A leucine on a loop of the target, a CBM-cenC domain-containing protein from Xylariales, meets the starting nanobody's framework and two of its binding loops (CDRs) at once. Everything here comes from modeled structures, so read each effect on binding as a prediction, not a measurement.

Target sequence: MTPFSPKSSCKLLAVAAFLIVGASADCNNKYCSRSEASTLSLRTTTPTQDYFVPNGDFECGLTPWTVQVPDSAITYFIGAPGHTSSNSFQVKFTPPSARTELGVSARIISAPVRVIPNTPYQLSFWTYFDNQRAGFIGVQFNNNPVYTIDATDHGYGGNFTLNTVNYTPKNDTVTIKFEYLFGGASGVASLDRIDSVTFAPVQ

Starting binder sequence: EVQLVESGGGLVQPGRSLTLSCAASGFTFRKSFVGWYRQAPGKQRELVAAIPLFDADYADSVKGRFTISRDNAKNSIYLQMNSLRPEDTALYYCAALEIGTGQEYWGQGTQVTVSS

The two are predicted to dock like this:
């Protein structure tokens, strides 16, 4: 009898897939990120790996992100291009014909990120807006809004643009929410992307 | 506490004008979409005018007669209603949609009655 500890074996069936690809005992944080232990996590024991947002590069589908899209004017997918990876999280808005709402919203919510309270952190994320009027993206930490951007902040078309937001958490976990807001019938058809989401202590 | 407080409603004759005002507080006004809805008796509430992004937008029935505006310094939203018709009779609501949260806020409404 060889007891499998949840940390060392990570559930036999799922861990077998990780062990074959070299994803050792950290199944929860590395399951969907790059899917290969020979990549970033083996170069150095850099502290940023312990605080990054799970699946922040969207290379493993959506898990563990939660997506809420209450209005059919907004759809979403994961696909090319990514910022430095193959894929990004993409939100598509199609203006409805009826003038029934001021605007429509959607959101994507991270898994809780463990943090050290009262320590300054920086969120980094890369965005693409396909036109000048491609709506707004707001950032919330633990449901508190702290930051908003649109195409006028960083331009539209072309390449992804870096955004950074500083935050000093009071608790030992942070949930990161990106809130999209588009106009209603008077809005502009839009394609917005985010990728390369990280949350790490300020050096 | 969030508040949207409308004023300026009343009884007017057809062809006359009214200006509705809405004072906003308790949220980040400059980072909000704003608009006016109306609801006539027995009818569904409808969006009359909005400033959701860069340009004002209007229901077809009010284009050329109504003008929405906002004053970020005064946290206020206005609806100038010209050439009023009996079919404009309704309870008019000010509304705001906060960009960072997607949260929608509503006023209590102000009555506009257009009759001879």
């Amino acid at each position: 009898m060889t007891p499998f500890s949840p940390k060392s074996s990570c559930k036999l069936l799922a861990v077998a897939a990780f062990l074959i690809v070299g994803a050792s005992a950290d199944c929860n944080n590395k399951y969907c990120s790059r899917s290969e232990a020979s990549t970033l996590s083996l170069r150095t024991t850099t502290p940023t790996q312990d605080y990054f947002v799970p699946n922040g590069d969207f290379e493993c589908g959506l898990t563990p992100w939660t997506v809420q899209v209450p209005d059919s004017a907004i759809t979403y997918f994961i696909g090319a291009p990514g910022h430095t990876s193959s894929n990004s999280f993409q939100v598509k808005f199609t203006p409805p014909s009826a003038r029934t709402e001021l605007g429509v919203s959607a959101r994507i919510i991270s898994a809780p990120v463990r943090v050290i309270p009262n320590t300054p952190y920086q969120l980094s994320f890369w965005t693409y807006f396909d036109n000048q009027r491609a709506g707004f993206i707001g950032v919330q930490f633990n449901n508190n809004p702290v930051y908003t951007i649109d195409a006028t902040d960083h331009g539209y078309g072309g390449n992804f643009t870096l955004n950074t937001v500083n935050y000093t958490p009071k608790n030992d976990t942070v949930t990161i929410k990106f809130e999209y807001l588009f106009g209603g019938a008077s809005g502009v058809a839009s394609l917005d992307r985010i990728d390369s989401v990280t949350f790490a202590p300020v050096q | 506490e969030v508040q949207l407080v409308e004023s300026g409603g009343g009884l007017v004759q057809p062809g006359r004008s009214l200006t509705l005002s809405c004072a906003a507080s308790g949220f980040t006004f400059r980072k909000s979409f704003v608009g006016w809805y109306r609801q006539a008796p027995g009818k569904q509430r409808e969006l009359v005018a909005a400033i959701p992004l860069f340009d004002a937008d209007y229901a077809d029935s009010v284009k050329g007669r109504f003008t929405i505006s906002r004053d970020n310094a005064k946290n206020s939203i206005y609806l100038q209603m010209n050439s009023l018709r009996p079919e404009d009779t309704a309870l008019y609501y000010c509304a705001a949609l906060e960009i960072g949260t997607g949260q929608e806020y509503w006023g209590q409404g102000t009555q506009v009655t257009v009759s001879s």

Numbering runs sequentially along each chain, without an antibody scheme. That leucine is target L102, which forms a hydrophobic surface with the strand residues F136, L181 and F182. Binder F33 in CDR1 and L97 and I99 in CDR3 cover this surface, while framework Y37 hydrogen-bonds to the target L102 backbone. In CDR2, binder D55 and D57 form salt bridges with target R133 and R99, respectively.

Each design is built from the best one so far, called the incumbent, and compared with it.

## Design 1: F54E and G100P

Together, F54E and G100P are predicted to be harmful. Binder F54 in CDR2 rests against target R133, whereas glutamate finds no lasting partner despite its complementary charge. In CDR3, proline keeps glycine's backbone hydrogen bond to target Q140. Lost packing or a stiffer loop could be responsible, and the starting binder remains the incumbent.

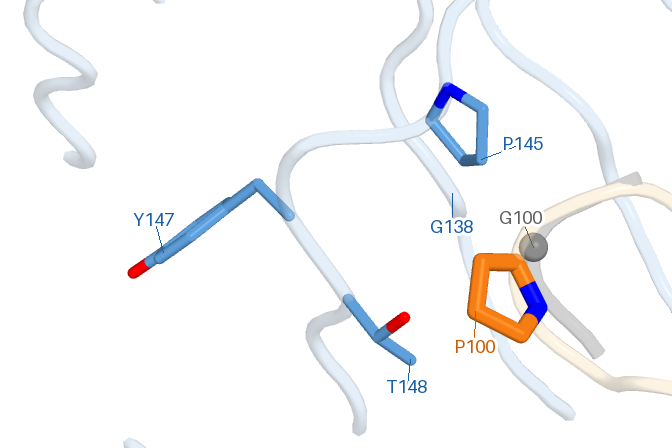
The G100P change, with the old residue in gray, the new one in orange and target G138, P145, Y147 and T148 in blue. These views use one predicted model apiece and draw its polar contacts as dashes; the description keeps to bonds found in a majority of the models.

## Design 2: D57Q and I99Y

The pair D57Q and I99Y is predicted to be very harmful. In the incumbent, binder D57 pairs with target R99, and binder I99 lies against target F136, T148 and L181. The altered binder cannot be placed reliably, so its contacts are unknown. Removing a charge and adding bulk are both plausible costs, and neither change is kept.

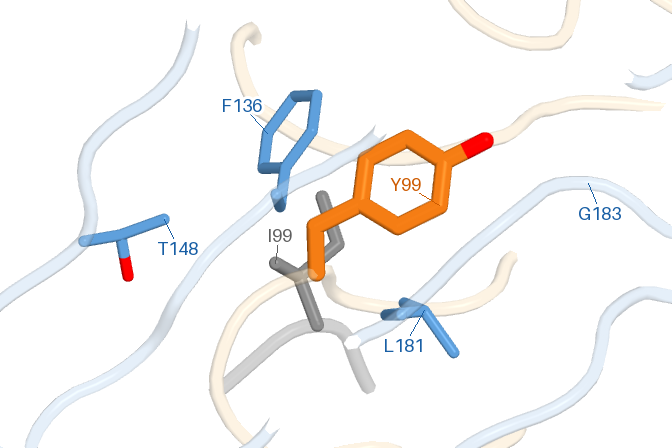
The I99Y change beside target F136, T148, L181 and G183.

## Design 3: P52D and G102L

Combining P52D with G102L is predicted to be helpful. In CDR2, a proline that only grazes the target becomes an aspartate that forms a salt bridge with target R99. Binder K63 also ceases to sit near that like-charged arginine. In CDR3, the new leucine packs against target E179 and L181, where glycine offered little. Better charge pairing and added packing may both contribute, and this design becomes the incumbent.

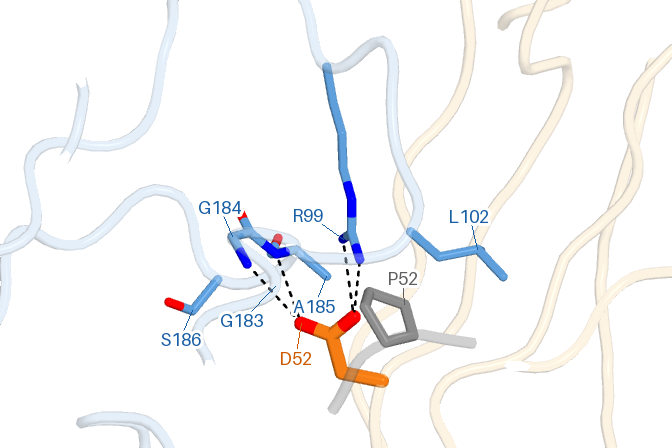
The P52D change with target R99, L102 and G183 through S186.

## Design 4: F33Y and D52Y

F33Y with D52Y is predicted to be strongly harmful. Binder Y33 gains a hydrogen bond to the target G183 backbone but loses phenylalanine's contacts with target G103 and F136. Binder Y52 trades the salt bridge for packing on target F136 and a hydrogen bond to target D150, while binder L53 comes off F136. The new bonds apparently cannot repay these losses, so the incumbent stays.

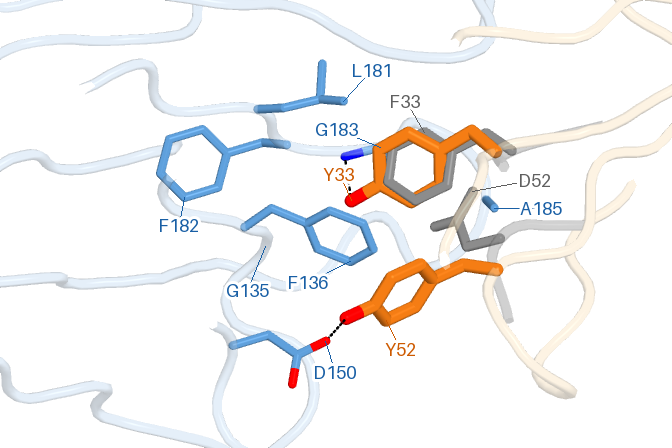
F33Y and D52Y among target F136, D150, L181, F182 and G183.

## Design 5: K31M and V34M

The CDR1 changes K31M and V34M are predicted to be helpful. Binder K31 has no steady partner, and its replacement just brushes target F136. Binder position 34 makes only glancing contact with target L102, before and after. Methionine may suit these nonpolar surroundings better than lysine, but such faint contacts do not explain the gain. Both changes carry forward.

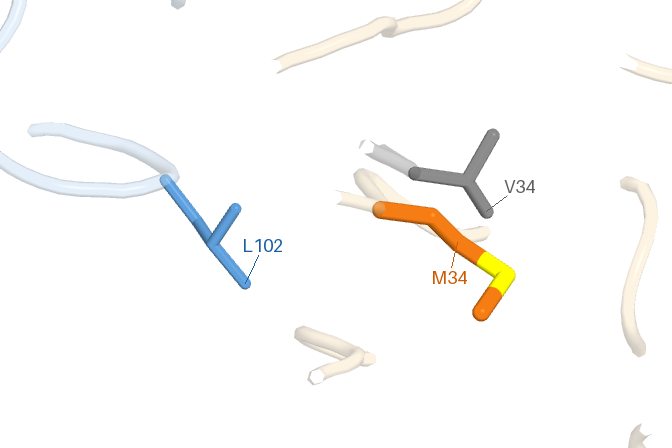
The V34M change next to target L102.

## Design 6: A56P and G100L

Making A56P and G100L is predicted to be helpful. Where binder G100 skims the surface, leucine lies along the target strand at P145, V146, Y147 and T148. In CDR2, P56 gives up alanine's backbone hydrogen bond to target S186, but binder D52 gains hydrogen bonds to the backbone of target G184 and A185. Wider strand coverage, a better-seated CDR2 or both could account for the result. This is the new incumbent.

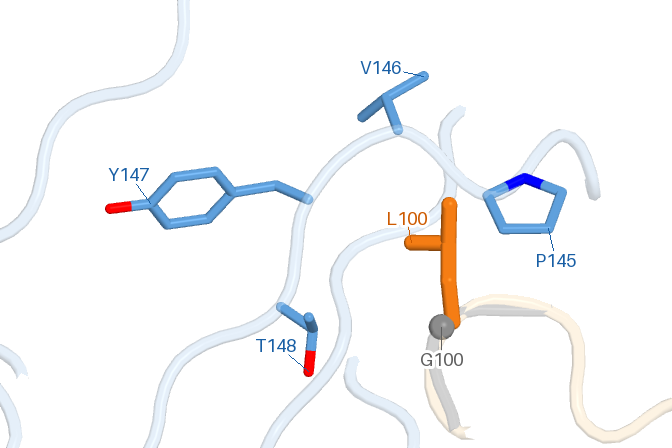
The G100L change alongside target P145, V146, Y147 and T148.

## Design 7: F33I and A95H

The design carrying F33I and A95H is predicted to be harmful to binding. Binder F33 spans target L102, F136, L181, F182 and G183, while isoleucine reaches only L102. Binder H95 in CDR3 leans on that same leucine more closely than alanine did, which seems insufficient to replace the ring's broad coverage. Both changes are dropped.

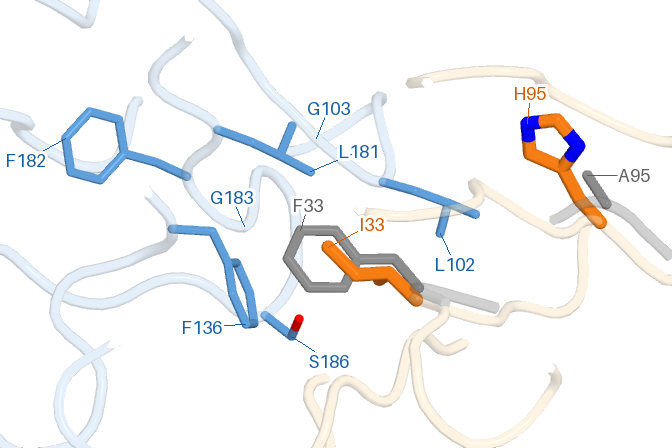
F33I and A95H with target L102, F136, L181 and F182.

## Design 8: F33A and P56M

F33A plus P56M is predicted to be very harmful. Cut back to a methyl group, binder position 33 scarcely reaches target L102 and loses its other partners. Binder M56, like the proline before it, stays marginal to the interface. The vacated hydrophobic space is the likelier cause, although the pairing prevents a firm assignment. The incumbent holds.

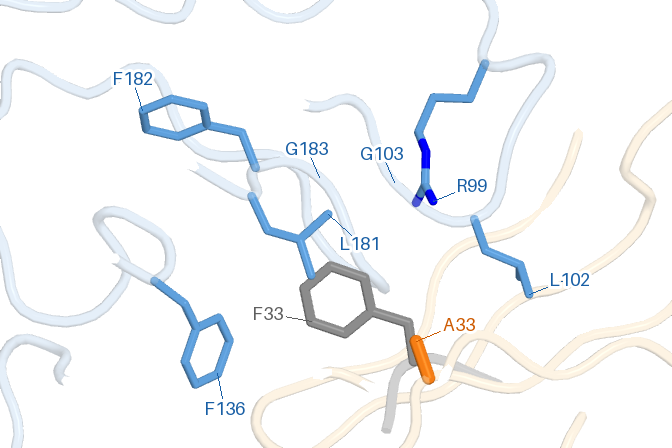
The F33A change facing target L102, F136, L181 and F182.

## Design 9: F33V and T101L

Introduced together, F33V and T101L are predicted to be severely harmful. Of the ring's partners, binder V33 retains only target L102, and binder D52 loses its salt bridge to target R99. In CDR3, L101 settles against target P145, which threonine hardly met. Packing at the edge evidently does not offset losses at the center, and neither change survives.

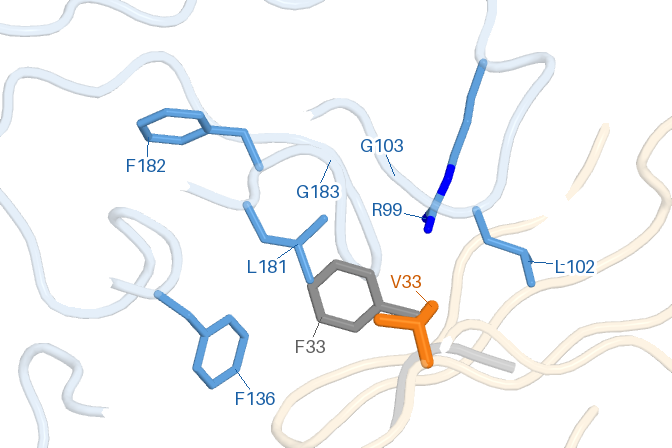
The F33V change with target R99, L102, F136 and L181.

## Design 10: D52P and P56A

D52P and P56A restore the starting CDR2 and are predicted to be harmful. Binder P52 touches target S186 but cannot reproduce aspartate's salt bridge to target R99 or its hydrogen bonds to the G184 and A185 backbone. Binder A56 loses proline's faint contact with target A185. The missing carboxylate interactions offer the simplest explanation, and the incumbent is retained.

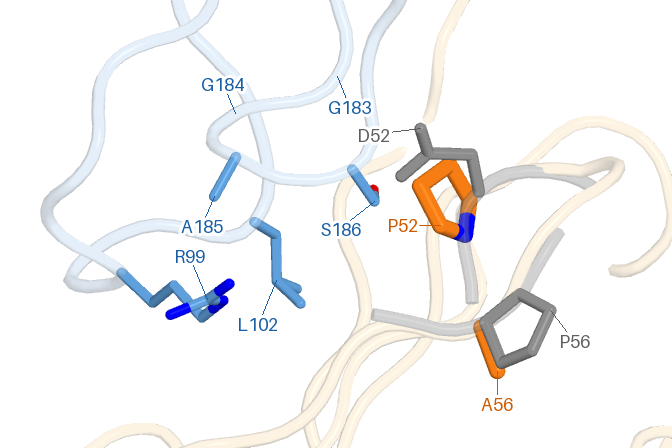
D52P and P56A near target R99 and G183 through S186.

## Design 11: F33W and L97N

The combination of F33W and L97N is predicted to be highly harmful. Binder W33 keeps all of phenylalanine's partners and adds target G103 and G184. Binder N97 still meets target L102 and L181 and hydrogen-bonds to the G103 backbone. However, binder D52 loses its hold on target G183 and G184, and binder L53 leaves target F136. Tryptophan may crowd CDR2, or burying a polar amide may be costly. The design is set aside.

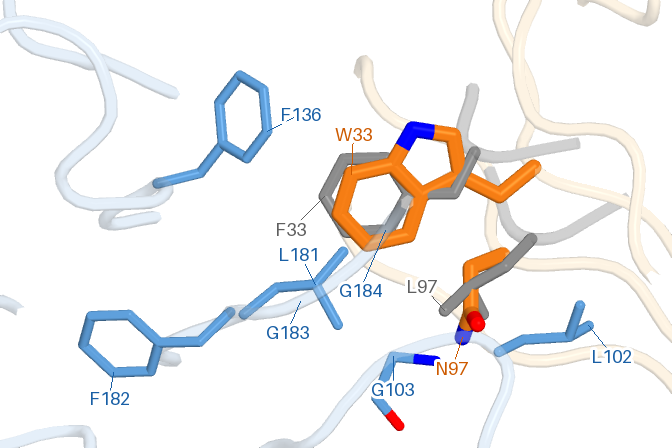
F33W and L97N amid target L102, G103, F136, L181 and G184.

## Design 12: D52P and L100R

Pairing D52P with L100R is predicted to be harmful. Proline again removes the salt bridge and hydrogen bonds of binder D52, although binder D57 now bonds to the backbone of target A185 and S186. Binder R100 merely grazes the target strand that leucine covered. Either loss could matter, and the incumbent is unchanged.

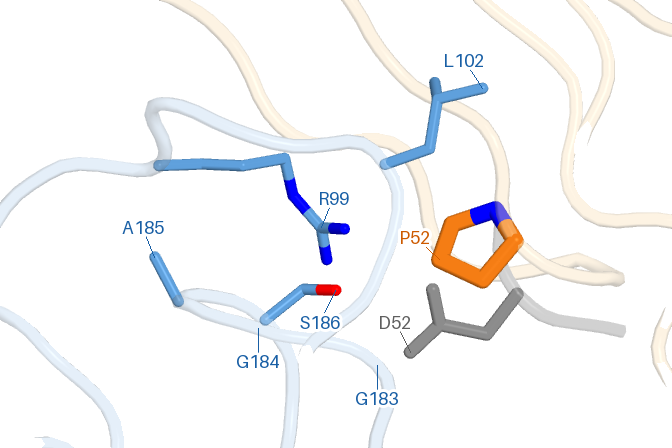
The D52P change beside target R99, G183, G184 and A185.

## Design 13: I99P and L100N

In CDR3, I99P and L100N are predicted to be very harmful. Binder P99 still contacts target F136 and L181. Binder N100 exchanges much of leucine's packing for hydrogen bonds with target V139, Q140, Y147 and T148, while binder D52 loses its bonds to the target backbone. Polar groups must shed water to bond across an interface, so the new network may yield little, and proline may also strain the loop. Neither change is adopted.

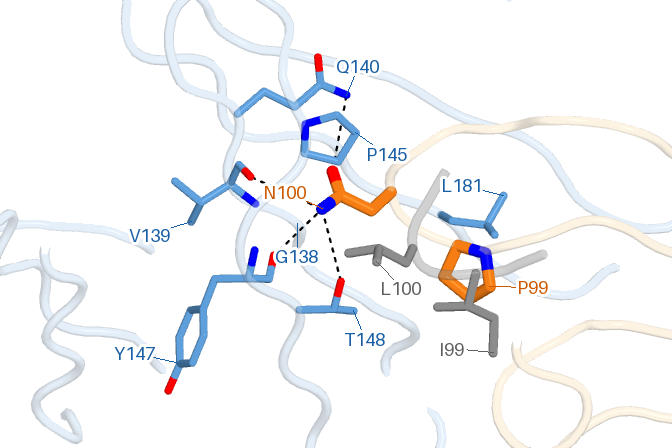
I99P and L100N with target V139, Q140, Y147, T148 and L181.

## Design 14: M31L and I99Y

M31L alongside I99Y is predicted to be strongly harmful. In the current incumbent, binder M31 rests on target F136, a contact leucine fails to keep. Binder Y99 holds on to target F136 but loses L181, and binder D52 parts from the target G184 and A185 backbone. Tyrosine may fit poorly here, as design 2 also suggests, though neither design isolates it. The incumbent stands.

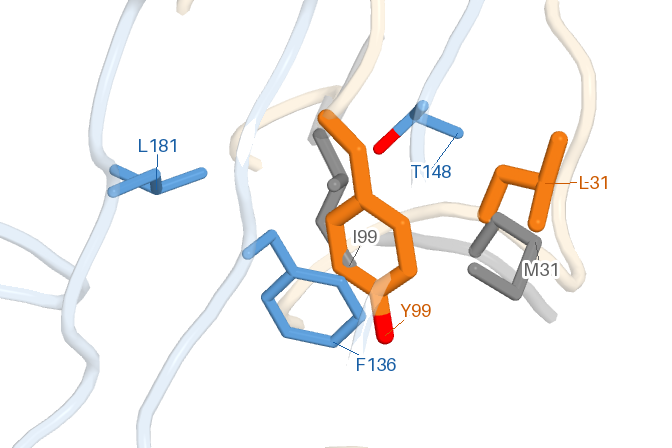
M31L and I99Y near target F136, T148 and L181.

## Design 15: L53W and L97I

The changes L53W and L97I are predicted to be harmful. Both keep their partners: target F136 for binder W53, and target L102, G103 and L181 for binder I97. Yet binder D52 loses its salt bridge and its bond to target G184. Altered side-chain shapes may therefore be disturbing neighboring interactions, and the pair is discarded.

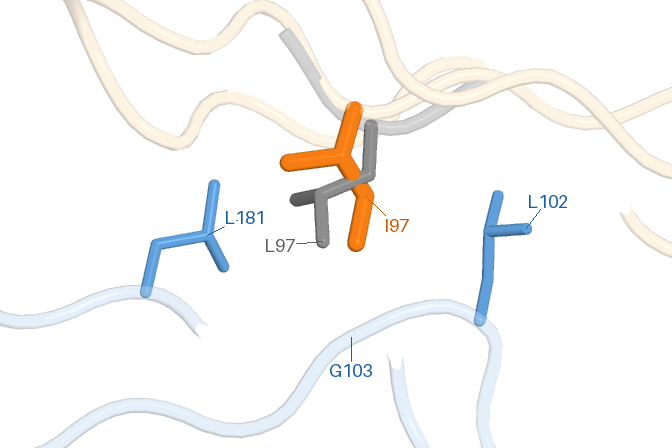
The L97I change against target L102, G103 and L181.

## Design 16: F33L and G35L

Placing F33L and G35L in CDR1 is predicted to be severely harmful. Binder L33 retains only target F136, while binder L35 presses on target L102, which glycine barely reached. The binder shifts, and its Y37 bonds to the backbone of target T100 and E101 instead of L102. The added side chain may take up room the target leucine needs, compounding the loss of the ring. The incumbent remains.

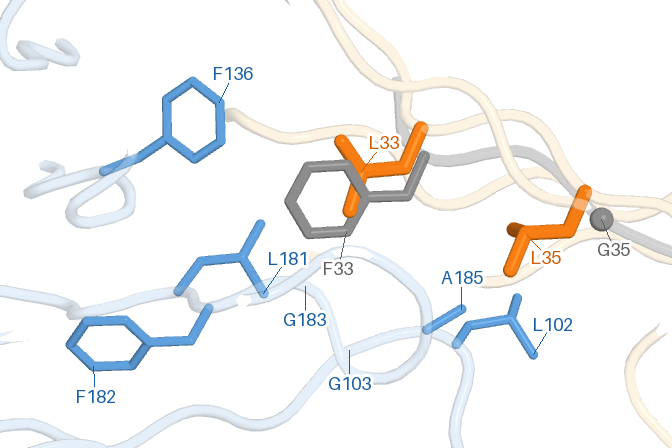
F33L and G35L around target L102, F136, L181 and F182.

## Design 17: F33R and I99V

F33R together with I99V is predicted to be highly harmful. Binder R33 hydrogen-bonds to the target L102 backbone but abandons F136, L181 and F182. Binder V99 keeps isoleucine's partners. The binding orientation moves, and binder D52 loses its salt bridge. A charge on this hydrophobic surface is the more probable culprit, and neither change carries forward.

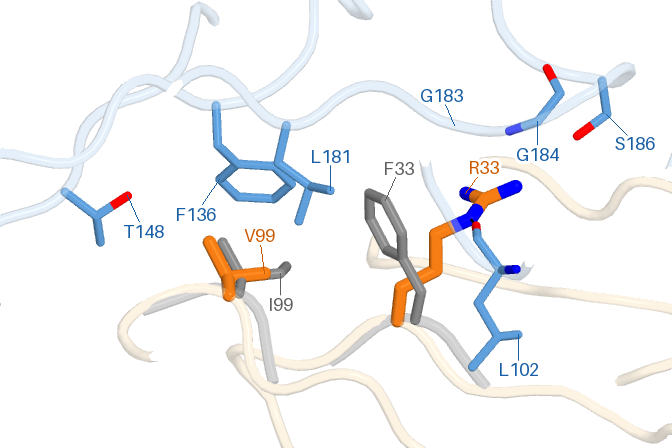
F33R and I99V with target L102, F136, L181 and G183.

## Design 18: D52P and E104T

Joined with E104T, D52P is predicted to be harmful. Threonine in CDR3 removes the like-charge approach of binder E104 to target E101, which in principle is favorable. But binder P52 only brushes target S186, forfeiting aspartate's interactions with target R99, G184 and A185. That loss seems to outweigh any relief, so the incumbent is kept.

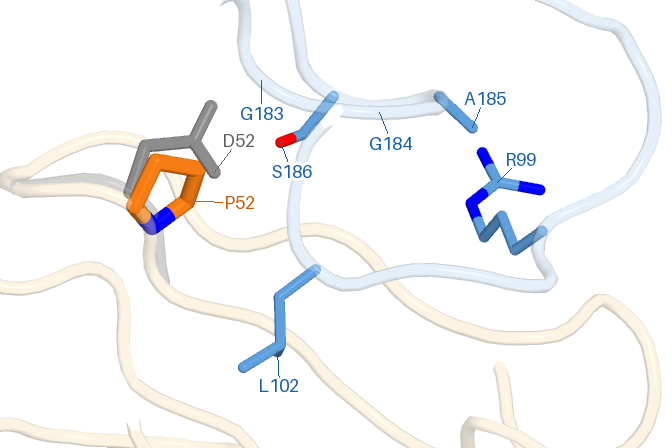
The D52P change among target R99, G184, A185 and S186.

## The final binder and what the target favors

The best overall is design 6, which carries K31M, V34M, P52D, A56P, G100L and G102L. Together these are predicted to be very helpful relative to the start, and the interface is modeled with confidence.

Final binder sequence: EVQLVESGGGLVQPGRSLTLSCAASGFTFRMSFMGWYRQAPGKQRELVAAIDLFDPDYADSVKGRFTISRDNAKNSIYLQMNSLRPEDTALYYCAALEILTLQEYWGQGTQVTVSS

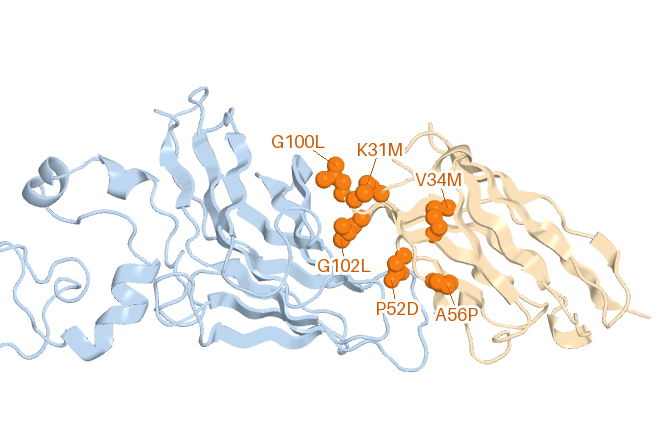
The whole final complex, with the target in pale blue, the binder in pale orange and side chains that differ from the start as orange spheres.

The predictions favor phenylalanine at binder position 33, bridging target L102, F136, L181 and F182. Every design that replaces it fares worse, although each also carries a second change. Around it, they favor the binder's nonpolar M31, L53, L97 and I99, with Y37 bonding to the target L102 backbone.

At the edges, the models prefer aspartate at binder position 52, where it can engage both target R99 and the G184 and A185 backbone, with binder D55 and D57 also pairing with the target's arginines. Leucines at binder positions 100 and 102 extend the interface over the target's P145 to T148 strand and onto E179.

The predictions argue against smaller, larger or charged residues at binder position 33, and against losing the carboxylate at 52. More tentatively, they disfavor extra bulk at 35, 53 or 99 and polar side chains at 97 or 100, even when these bring new contacts or hydrogen bonds.